The starting design was a 123-residue nanobody, modelled against a bacterial DUF2200 domain-containing protein. It sat with CDR1 against the target's helices, while CDR2, CDR3 and a few framework residues reached the surface around them.

Target sequence: MTKKPALYILKRKGFIEVKNMASTERVKQMKFETVYPLYLAKVEKKGRIKEELDEVLTWLTGYTNPSQLTGSLGQLIENQPFNDNAPLITGVICGVRVEEIEDNFMKKLRYMDKVVDELAKGKSVEKIKRSPL

Starting nanobody: QVQLVETGGGLVQPGGSLRLSCTASGFLSIFDPLYWVRQAPGKGLEWLSEILPVNGATSYADSVKGRFTISRDNAKNTLYLQMNSLQPDDTAVYFCAKRNLLIPYWSPGYFYWGQGTQVTVSS

This is the structural model for those sequences.
């Protein structure tokens, strides 16, 4: 009973959003050099360190030196093969299960969000870096 | 699983100021736009402001430009609306919202909404 007004509001706001936003193309134009410091701040506020963030991001994306990486998200991650074990990343981030995302670019983007969230929540780097049993 | 909670509403005299806060429980992606929206009594929804957390870019509805300022603190999962020069027409329930880029606009969960905070401007 508590969420029915939100659904009605969503339909009206969805109309506005469709007129005002390019879907994934807007996100692909965002610059990674603005993303990295925000991720770093988020994990540092929870007591994690830059080296842990860099280790996790390097494992996930294959890029070394994430703190110095530049370019648009589309340029850097759309066609980048992520770690072969990235599909072992499962669970909810931003209200969706990451393993159920169909768009390849958005799935990779949410993999990054997921591992940053796990660092911020105290999960060990070894557990974040998935491996087969 | 994001839950948004607005605070800072109340009664204020015309010409006064209020600062609304919206705190998220759960992960707020820096890629998802954030919004302030209001609903006046007997009226539809009015979009007020948008911020893109990743680069801090903002936009405003004409009705509030120059009076309202959206901001965020990504480390604290908090969104703010500074409201100045308030007038009786600003009386409304104010909501914060997060857009979910992966959900179609017609589907449940396209936006995550708070429960709202009442702002009343009267003498």
């Amino acid at each position: 009973m508590t969420k029915k007004p939100a659904l009605y509001i969503l339909k009206r706001k969805g109309f506005i959003e469709v007129k005002n936003m390019a879907s994934t193309e807007r996100v692909k134009q965002m610059k990674f050099e603005t993303v990295y410091p925000l991720y770093l701040a988020k994990v540092e506020k929870k007591g994690r360190i830059k080296e842990e963030l860099d280790e996790v991001l390097t494992w996930l994306t294959g890029y070394t030196n994430p703190s110095q990486l530049t370019g648009s998200l589309g340029q850097l991650i759309e066609n980048q093969p992520f770690n072969d074990n990235a599909p072992l990343i499962t669970g909810v981030i931003c209200g969706v299960r990451v393993e159920e995302i169909e768009d390849n670019f958005m799935k990779k983007l949410r993999y990054m969000d997921k591992v940053v969230d796990e660092l911020a929540k105290g999960k060990s780097v070894e557990k974040i870096k998935r491996s087969p049993l | 699983q994001v839950q948004l909670v607005e605070t800072g509403g109340g009664l204020v005299q015309p010409g006064g100021s209020l600062r609304l806060s919206c705190t998220a429980s759960g992960f707020l992606s820096i890629f998802d736009p954030l919004y302030w929206v209001r609903q006046a009594p007997g009226k539809g929804l009015e979009w007020l402001s948008e911020i893109l957390p990743v680069n801090g870019a903002t936009s405003y509805a004409d009705s509030v430009k120059g009076r309202f300022t959206i901001s965020r603190d990504n480390a604290k999962n908090t969104l703010y609306l500074q409201m100045n020069s308030l007038q009786p027409d600003d009386t409304a329930v104010y909501f914060c919202a997060k857009r979910n880029l992966l959900i179609p606009y017609w589907s449940p969960g396209y936006f995550y909404w708070g429960q709202g905070t009442q702002v009343t401007v009267s003498s």

All structures and outcomes here were computed, and none was measured in an experiment. Residues are numbered sequentially along each chain, without an antibody numbering scheme.

In CDR1, Phe27, Ile30 and Phe31 lay against the target, while Ser29 and Asp32 made polar contacts with target Arg110. In CDR2, Glu50 paired with target Arg26, and CDR3 ran past target Cys94, Val96 and Met106. Each mutant was made from the best design so far, the current lead, and compared with it.

The first mutant combined Gly109Glu and Tyr110Ser in CDR3, where the glycine had no lasting target contact and the tyrosine only grazed target Gly14. The pair was predicted to be neutral. Neither new side chain held on to the target, suggesting that these positions contributed little in this pose, and the starting design stayed.

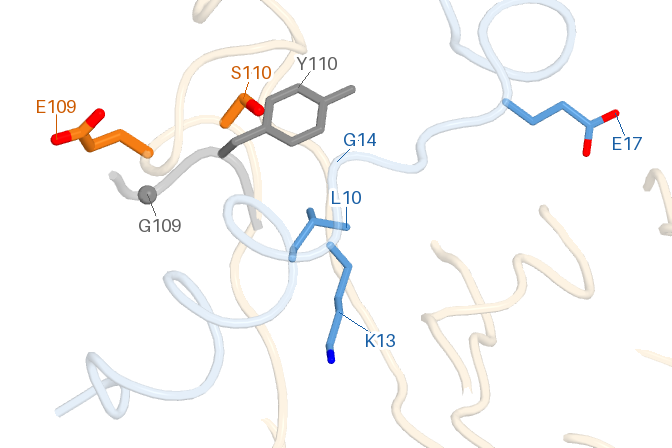
Gly109Glu and Tyr110Ser are shown with old side chains in gray, new ones in orange, and target Leu10, Lys13, Gly14 and Glu17 in blue. Here and below, any dashes link polar atoms that lie close in one sampled model; only those that persist from model to model count as bonds in the text.

Leu102Phe changed a CDR3 residue that rested on target Val96, Ile101 and Met106. This mutant outperformed the start in silico and became the current lead. Of those partners the ring kept only Met106, while binder Phe31 gained target Val27. The local contacts did not explain the gain, which may have come from small adjustments elsewhere.

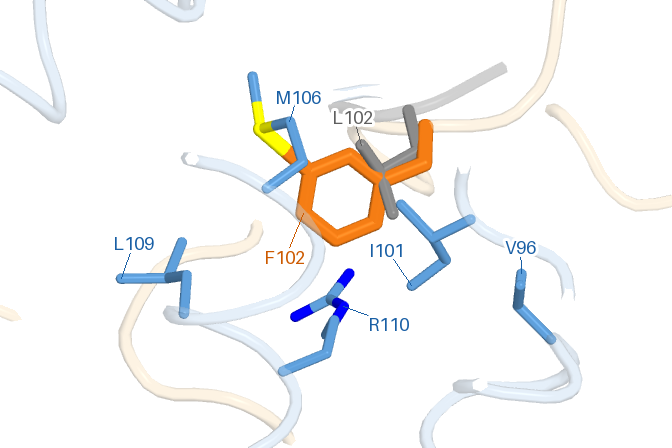
Leu102Phe is shown beside target Val96, Ile101, Met106 and Arg110.

Next came Phe31Asn in CDR1, where the ring nestled among target Val27, Val35, Tyr39, Leu73, Leu109 and Asp113. It was predicted to impair binding severely. The nanobody could no longer be placed reliably, probably because a small polar amide could not match the ring's fit in this largely hydrophobic pocket.

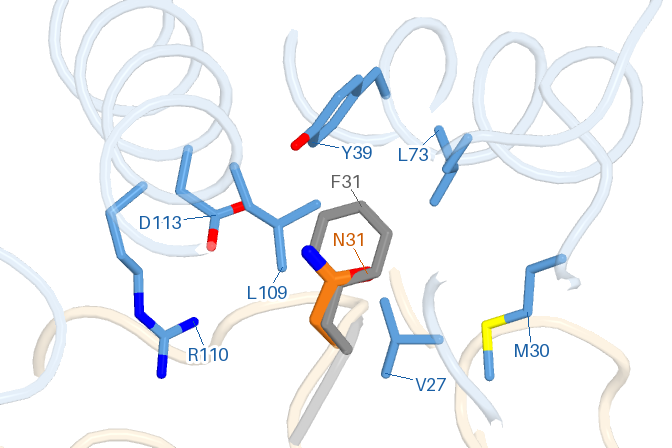
Phe31Asn is laid onto the earlier pose, among target Val27, Tyr39, Leu73 and Leu109.

Phe31Trp altered the same pocket residue, together with Phe102Leu at the ring touching target Met106. The result was a far poorer predicted binder, with no dependable pose. Tryptophan may have been too bulky, but this mutant also undid the earlier gain, so the two effects could not be separated.

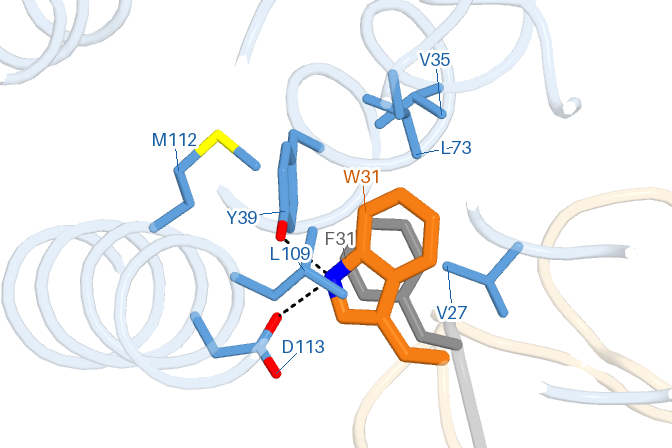
Phe31Trp is shown with target Val27, Val35, Tyr39, Leu73 and Met112.

Phe111His replaced a CDR3 ring that leaned on target Leu7 and Leu10. Predicted binding was essentially unchanged, and the current lead stayed. Histidine found no steady partner, which suggested that this hydrophobic contact was dispensable.

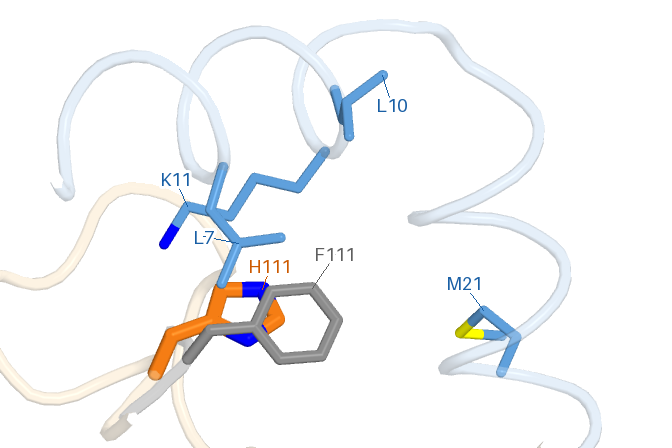
Phe111His is shown near target Leu7, Leu10, Lys11 and Met21.

Phe102Leu and Phe111Val then removed two CDR3 rings, the first touching target Met106 and the second target Leu7 and Leu10. The mutant underperformed in silico. The new leucine met target Ile101, Met106 and Arg110, and the valine met target Ala6 and Leu10. Since phenylalanine had already beaten leucine at position 102 as a single change, the reversal was the likelier cause, although the contacts did not show why.

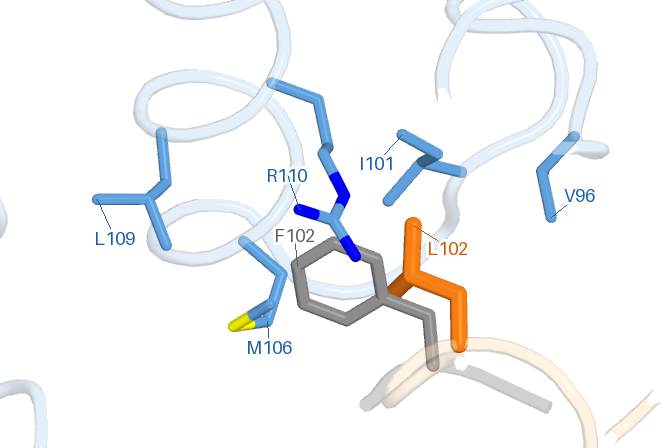
Phe102Leu is shown against target Val96, Ile101, Met106 and Arg110.

Back in CDR1, Ser29Ile was paired with Asp32Asn. The serine had hydrogen-bonded to target Arg110 and Asp113, and the aspartate had formed a salt bridge with that same arginine. Together they were predicted to be deleterious. Isoleucine made no stable contact, asparagine offered the arginine only a hydrogen bond, and the pose moved, drawing binder Phe27 off target Ile93, Asp113 and Asp117. The original polar network probably helped hold CDR1 in register.

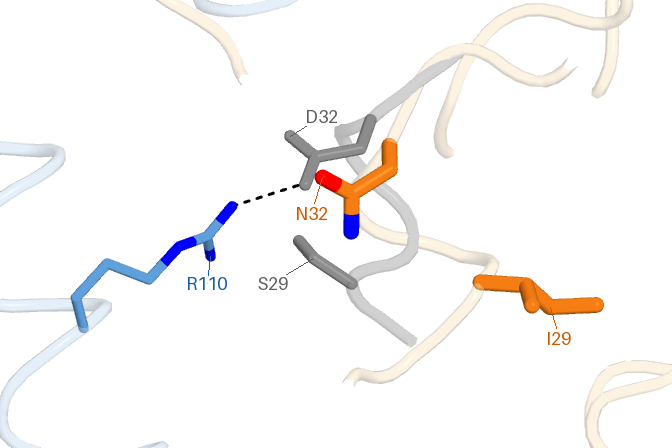
Ser29Ile and Asp32Asn are shown beside target Arg110, with the old binder laid onto the new pose.

Arg99Met and Phe111Val changed a CDR3 arginine that brushed target Met21 and Ser23, and the ring on target Leu7 and Leu10. This mutant performed on a par with the current lead in silico and was not kept. In a shifted pose, methionine reached target Val18 and valine had no regular partner. Neither original side chain appeared essential.

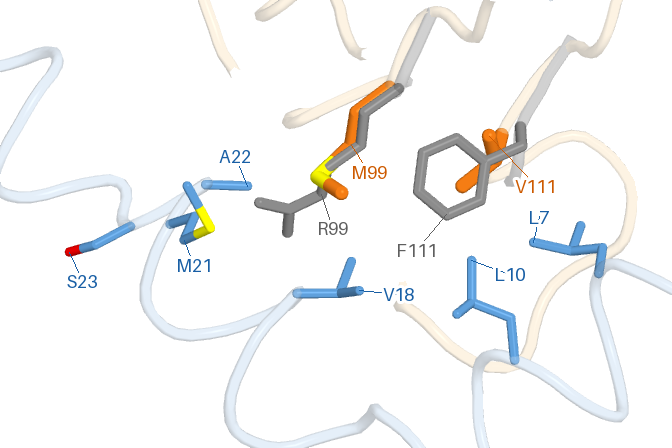
Arg99Met and Phe111Val are shown with target Leu7, Leu10, Val18, Met21 and Ser23.

Phe102Asp came with Ser107Thr, also in CDR3. The ring had touched target Met106, while the serine had no persistent contact. The combination was predicted to improve binding, and both mutations entered the current lead. Aspartate lay against target Val96 and formed a salt bridge with target Arg110, whereas threonine stayed unengaged. Pairing a carboxylate with the nearby positive charge was a plausible reason, though neither mutation was tested alone.

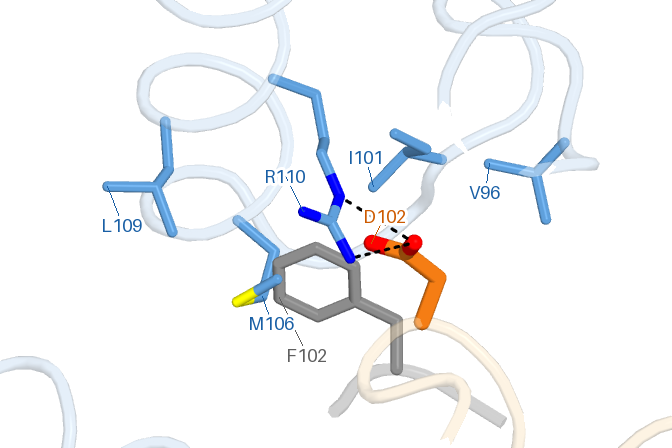
Phe102Asp is shown with target Val96, Met106 and Arg110.

Phe31Trp was then made by itself, at the ring enclosed by target Val27, Val35, Tyr39, Leu73, Leu109 and Asp113. It was predicted to be strongly deleterious, and no convincing pose emerged. This time the loss belonged to tryptophan alone. Taken with the asparagine result, it suggested a pocket that selected for size and shape as well as hydrophobicity.

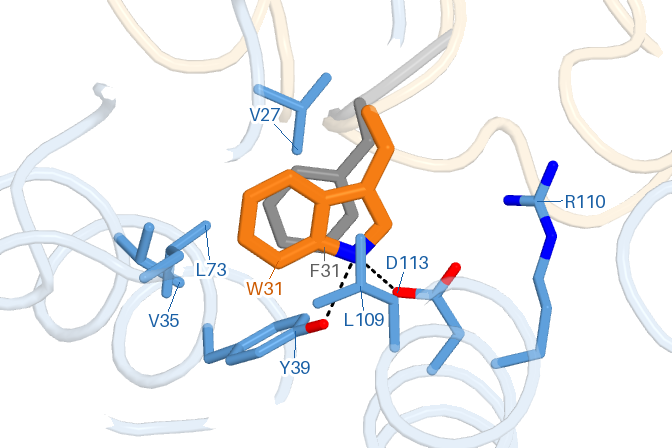
Phe31Trp is shown among target Val27, Val35, Tyr39, Leu73 and Leu109.

Ser29Tyr and Asn100Asp replaced the serine bonded to target Arg110 and Asp113, and a CDR3 asparagine in light contact with target Cys94, Val96 and Arg110. In silico, the mutant underperformed by a wide margin. Its placement was too uncertain to read contacts from. Tyrosine may have crowded the serine's site, or another carboxylate may have been unfavorable alongside binder Asp32 and Asp102.

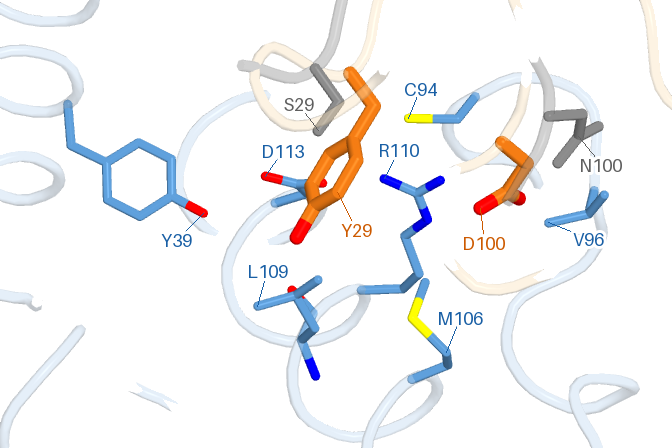
Ser29Tyr and Asn100Asp are laid onto the earlier pose, near target Cys94, Val96, Arg110 and Asp113.

Asp102Ala and Tyr105Pro changed the aspartate that touched target Val96 and paired with target Arg110, and a CDR3 tyrosine resting on target Leu10. This was a better predicted binder, and it became the current lead. Alanine met target Ile101, Met106 and Arg110, while proline made no steady contact. The pose shifted, adding hydrogen bonds from binder Glu50 to the backbone of target Ala22, and from the backbone of binder Ala75 to target Lys45. Proline restricts backbone motion and may have reshaped the loop, or alanine may have allowed a closer fit. Either way, the salt bridge from position 102 was not required.

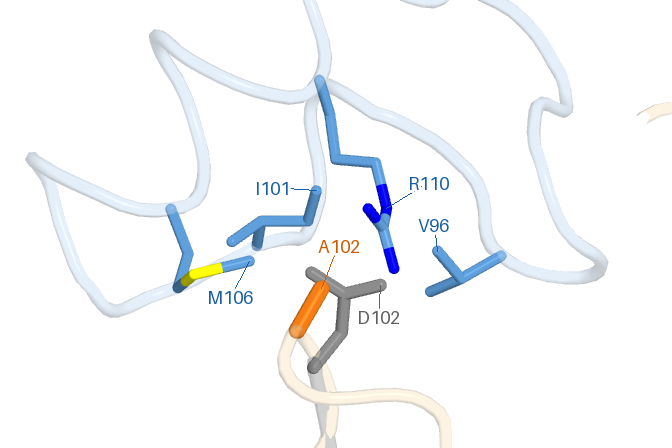
Asp102Ala is shown beside target Val96, Ile101, Met106 and Arg110.

Ile30Phe was combined with Asn100Glu. The CDR1 isoleucine had sat against target Val35 and Leu38, and the asparagine by now hydrogen-bonded to target Arg110 and the backbone of target Cys94. The pair was predicted to impair binding greatly, leaving no trustworthy pose. Both replacements were larger, so crowding at either site was possible, as was a penalty for the new charge.

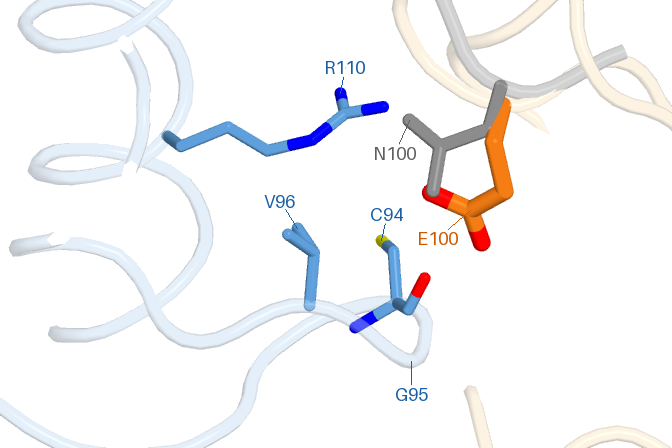
Asn100Glu is laid onto the earlier pose, beside target Cys94, Gly95, Val96 and Arg110.

Asp32Arg and Tyr112Thr altered the CDR1 salt bridge to target Arg110 and a CDR3 tyrosine that skimmed target Cys94 and Gly95. A much poorer predicted binder resulted, with no well-defined position on the target. Repulsion between the two arginines was the natural inference, although a contribution from the threonine could not be excluded.

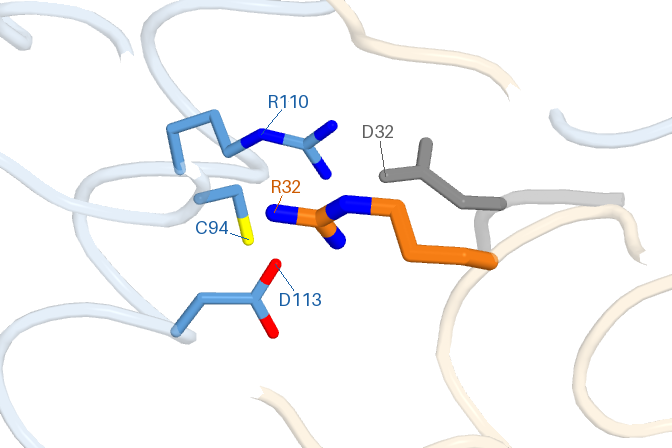
Asp32Arg is laid onto the earlier pose, near target Cys94, Arg110 and Asp113.

Glu50Tyr and Leu101Tyr involved both CDR2 and CDR3. The glutamate had touched target Met21 and Ala22, bonded to the latter's backbone and formed a salt bridge with target Arg26, while the leucine lay on target Met106. The mutant underperformed heavily in silico. Binder Tyr50 made only a hydrogen bond to target Arg26, and binder Tyr101 spread over target Ser23, Val27 and Met106. The nanobody shifted, losing contacts along target Asn20, Met21 and Ala22. Either the missing charge or the added bulk could have unseated it.

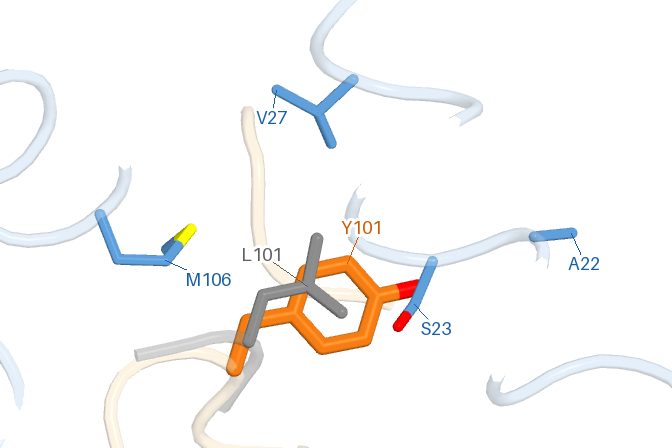
Leu101Tyr is shown with target Ala22, Ser23, Val27 and Met106.

Ser29Asn and Glu50Ile replaced the serine bonded to target Arg110 and Asp113, and the glutamate that engaged target Met21, Ala22 and Arg26. They were predicted to be highly deleterious. In an altered pose, asparagine rested on target Cys94 and isoleucine on target Val18 and Met21. The hydrogen bonds and salt bridge from these positions were gone, and the new packing apparently could not compensate.

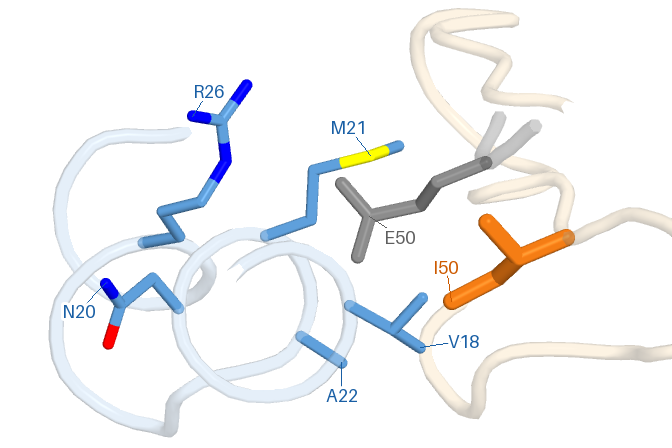
Glu50Ile is shown among target Val18, Asn20, Met21, Ala22 and Arg26.

The best design overall was therefore the mutant that introduced Asp102Ala and Tyr105Pro. Relative to the start it carried Leu102Ala, Tyr105Pro and Ser107Thr, all in CDR3. It was a far better predicted binder than the starting nanobody, although confidence in its modelled interface was only moderate.

Final nanobody: QVQLVETGGGLVQPGGSLRLSCTASGFLSIFDPLYWVRQAPGKGLEWLSEILPVNGATSYADSVKGRFTISRDNAKNTLYLQMNSLQPDDTAVYFCAKRNLAIPPWTPGYFYWGQGTQVTVSS

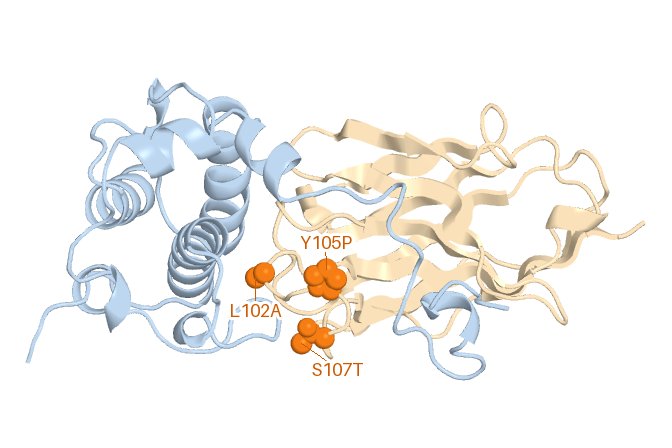
The whole final complex is shown with the target in pale blue, the binder in pale orange, and the side chains that differ from the start as orange spheres.

What, then, did this target want from a binder? The predictions favored phenylalanine at binder position 31, in the pocket lined by target Val27, Val35, Tyr39, Leu73 and Leu109, with binder Phe27 and Ile30 packed nearby. They also favored keeping a set of polar binder residues: a small hydrogen-bonding Ser29, an acidic Asp32 and a neutral Asn100 around target Arg110, and an acidic Glu50 facing target Arg26. The evidence for those polar positions came from paired mutations, so each individual assignment was less certain.

The room for change lay in CDR3. Binder positions 99 and 109 to 111 tolerated substitution in earlier leads, and position 102 accepted quite different side chains, doing best as alanine alongside Pro105 and Thr107. The predictions argued against a polar or oversized residue in the hydrophobic pocket, and against combinations that removed the polar anchors, added bulk at binder positions 29, 30 or 101, or turned the binder's Asp32 into a positive charge facing target Arg110.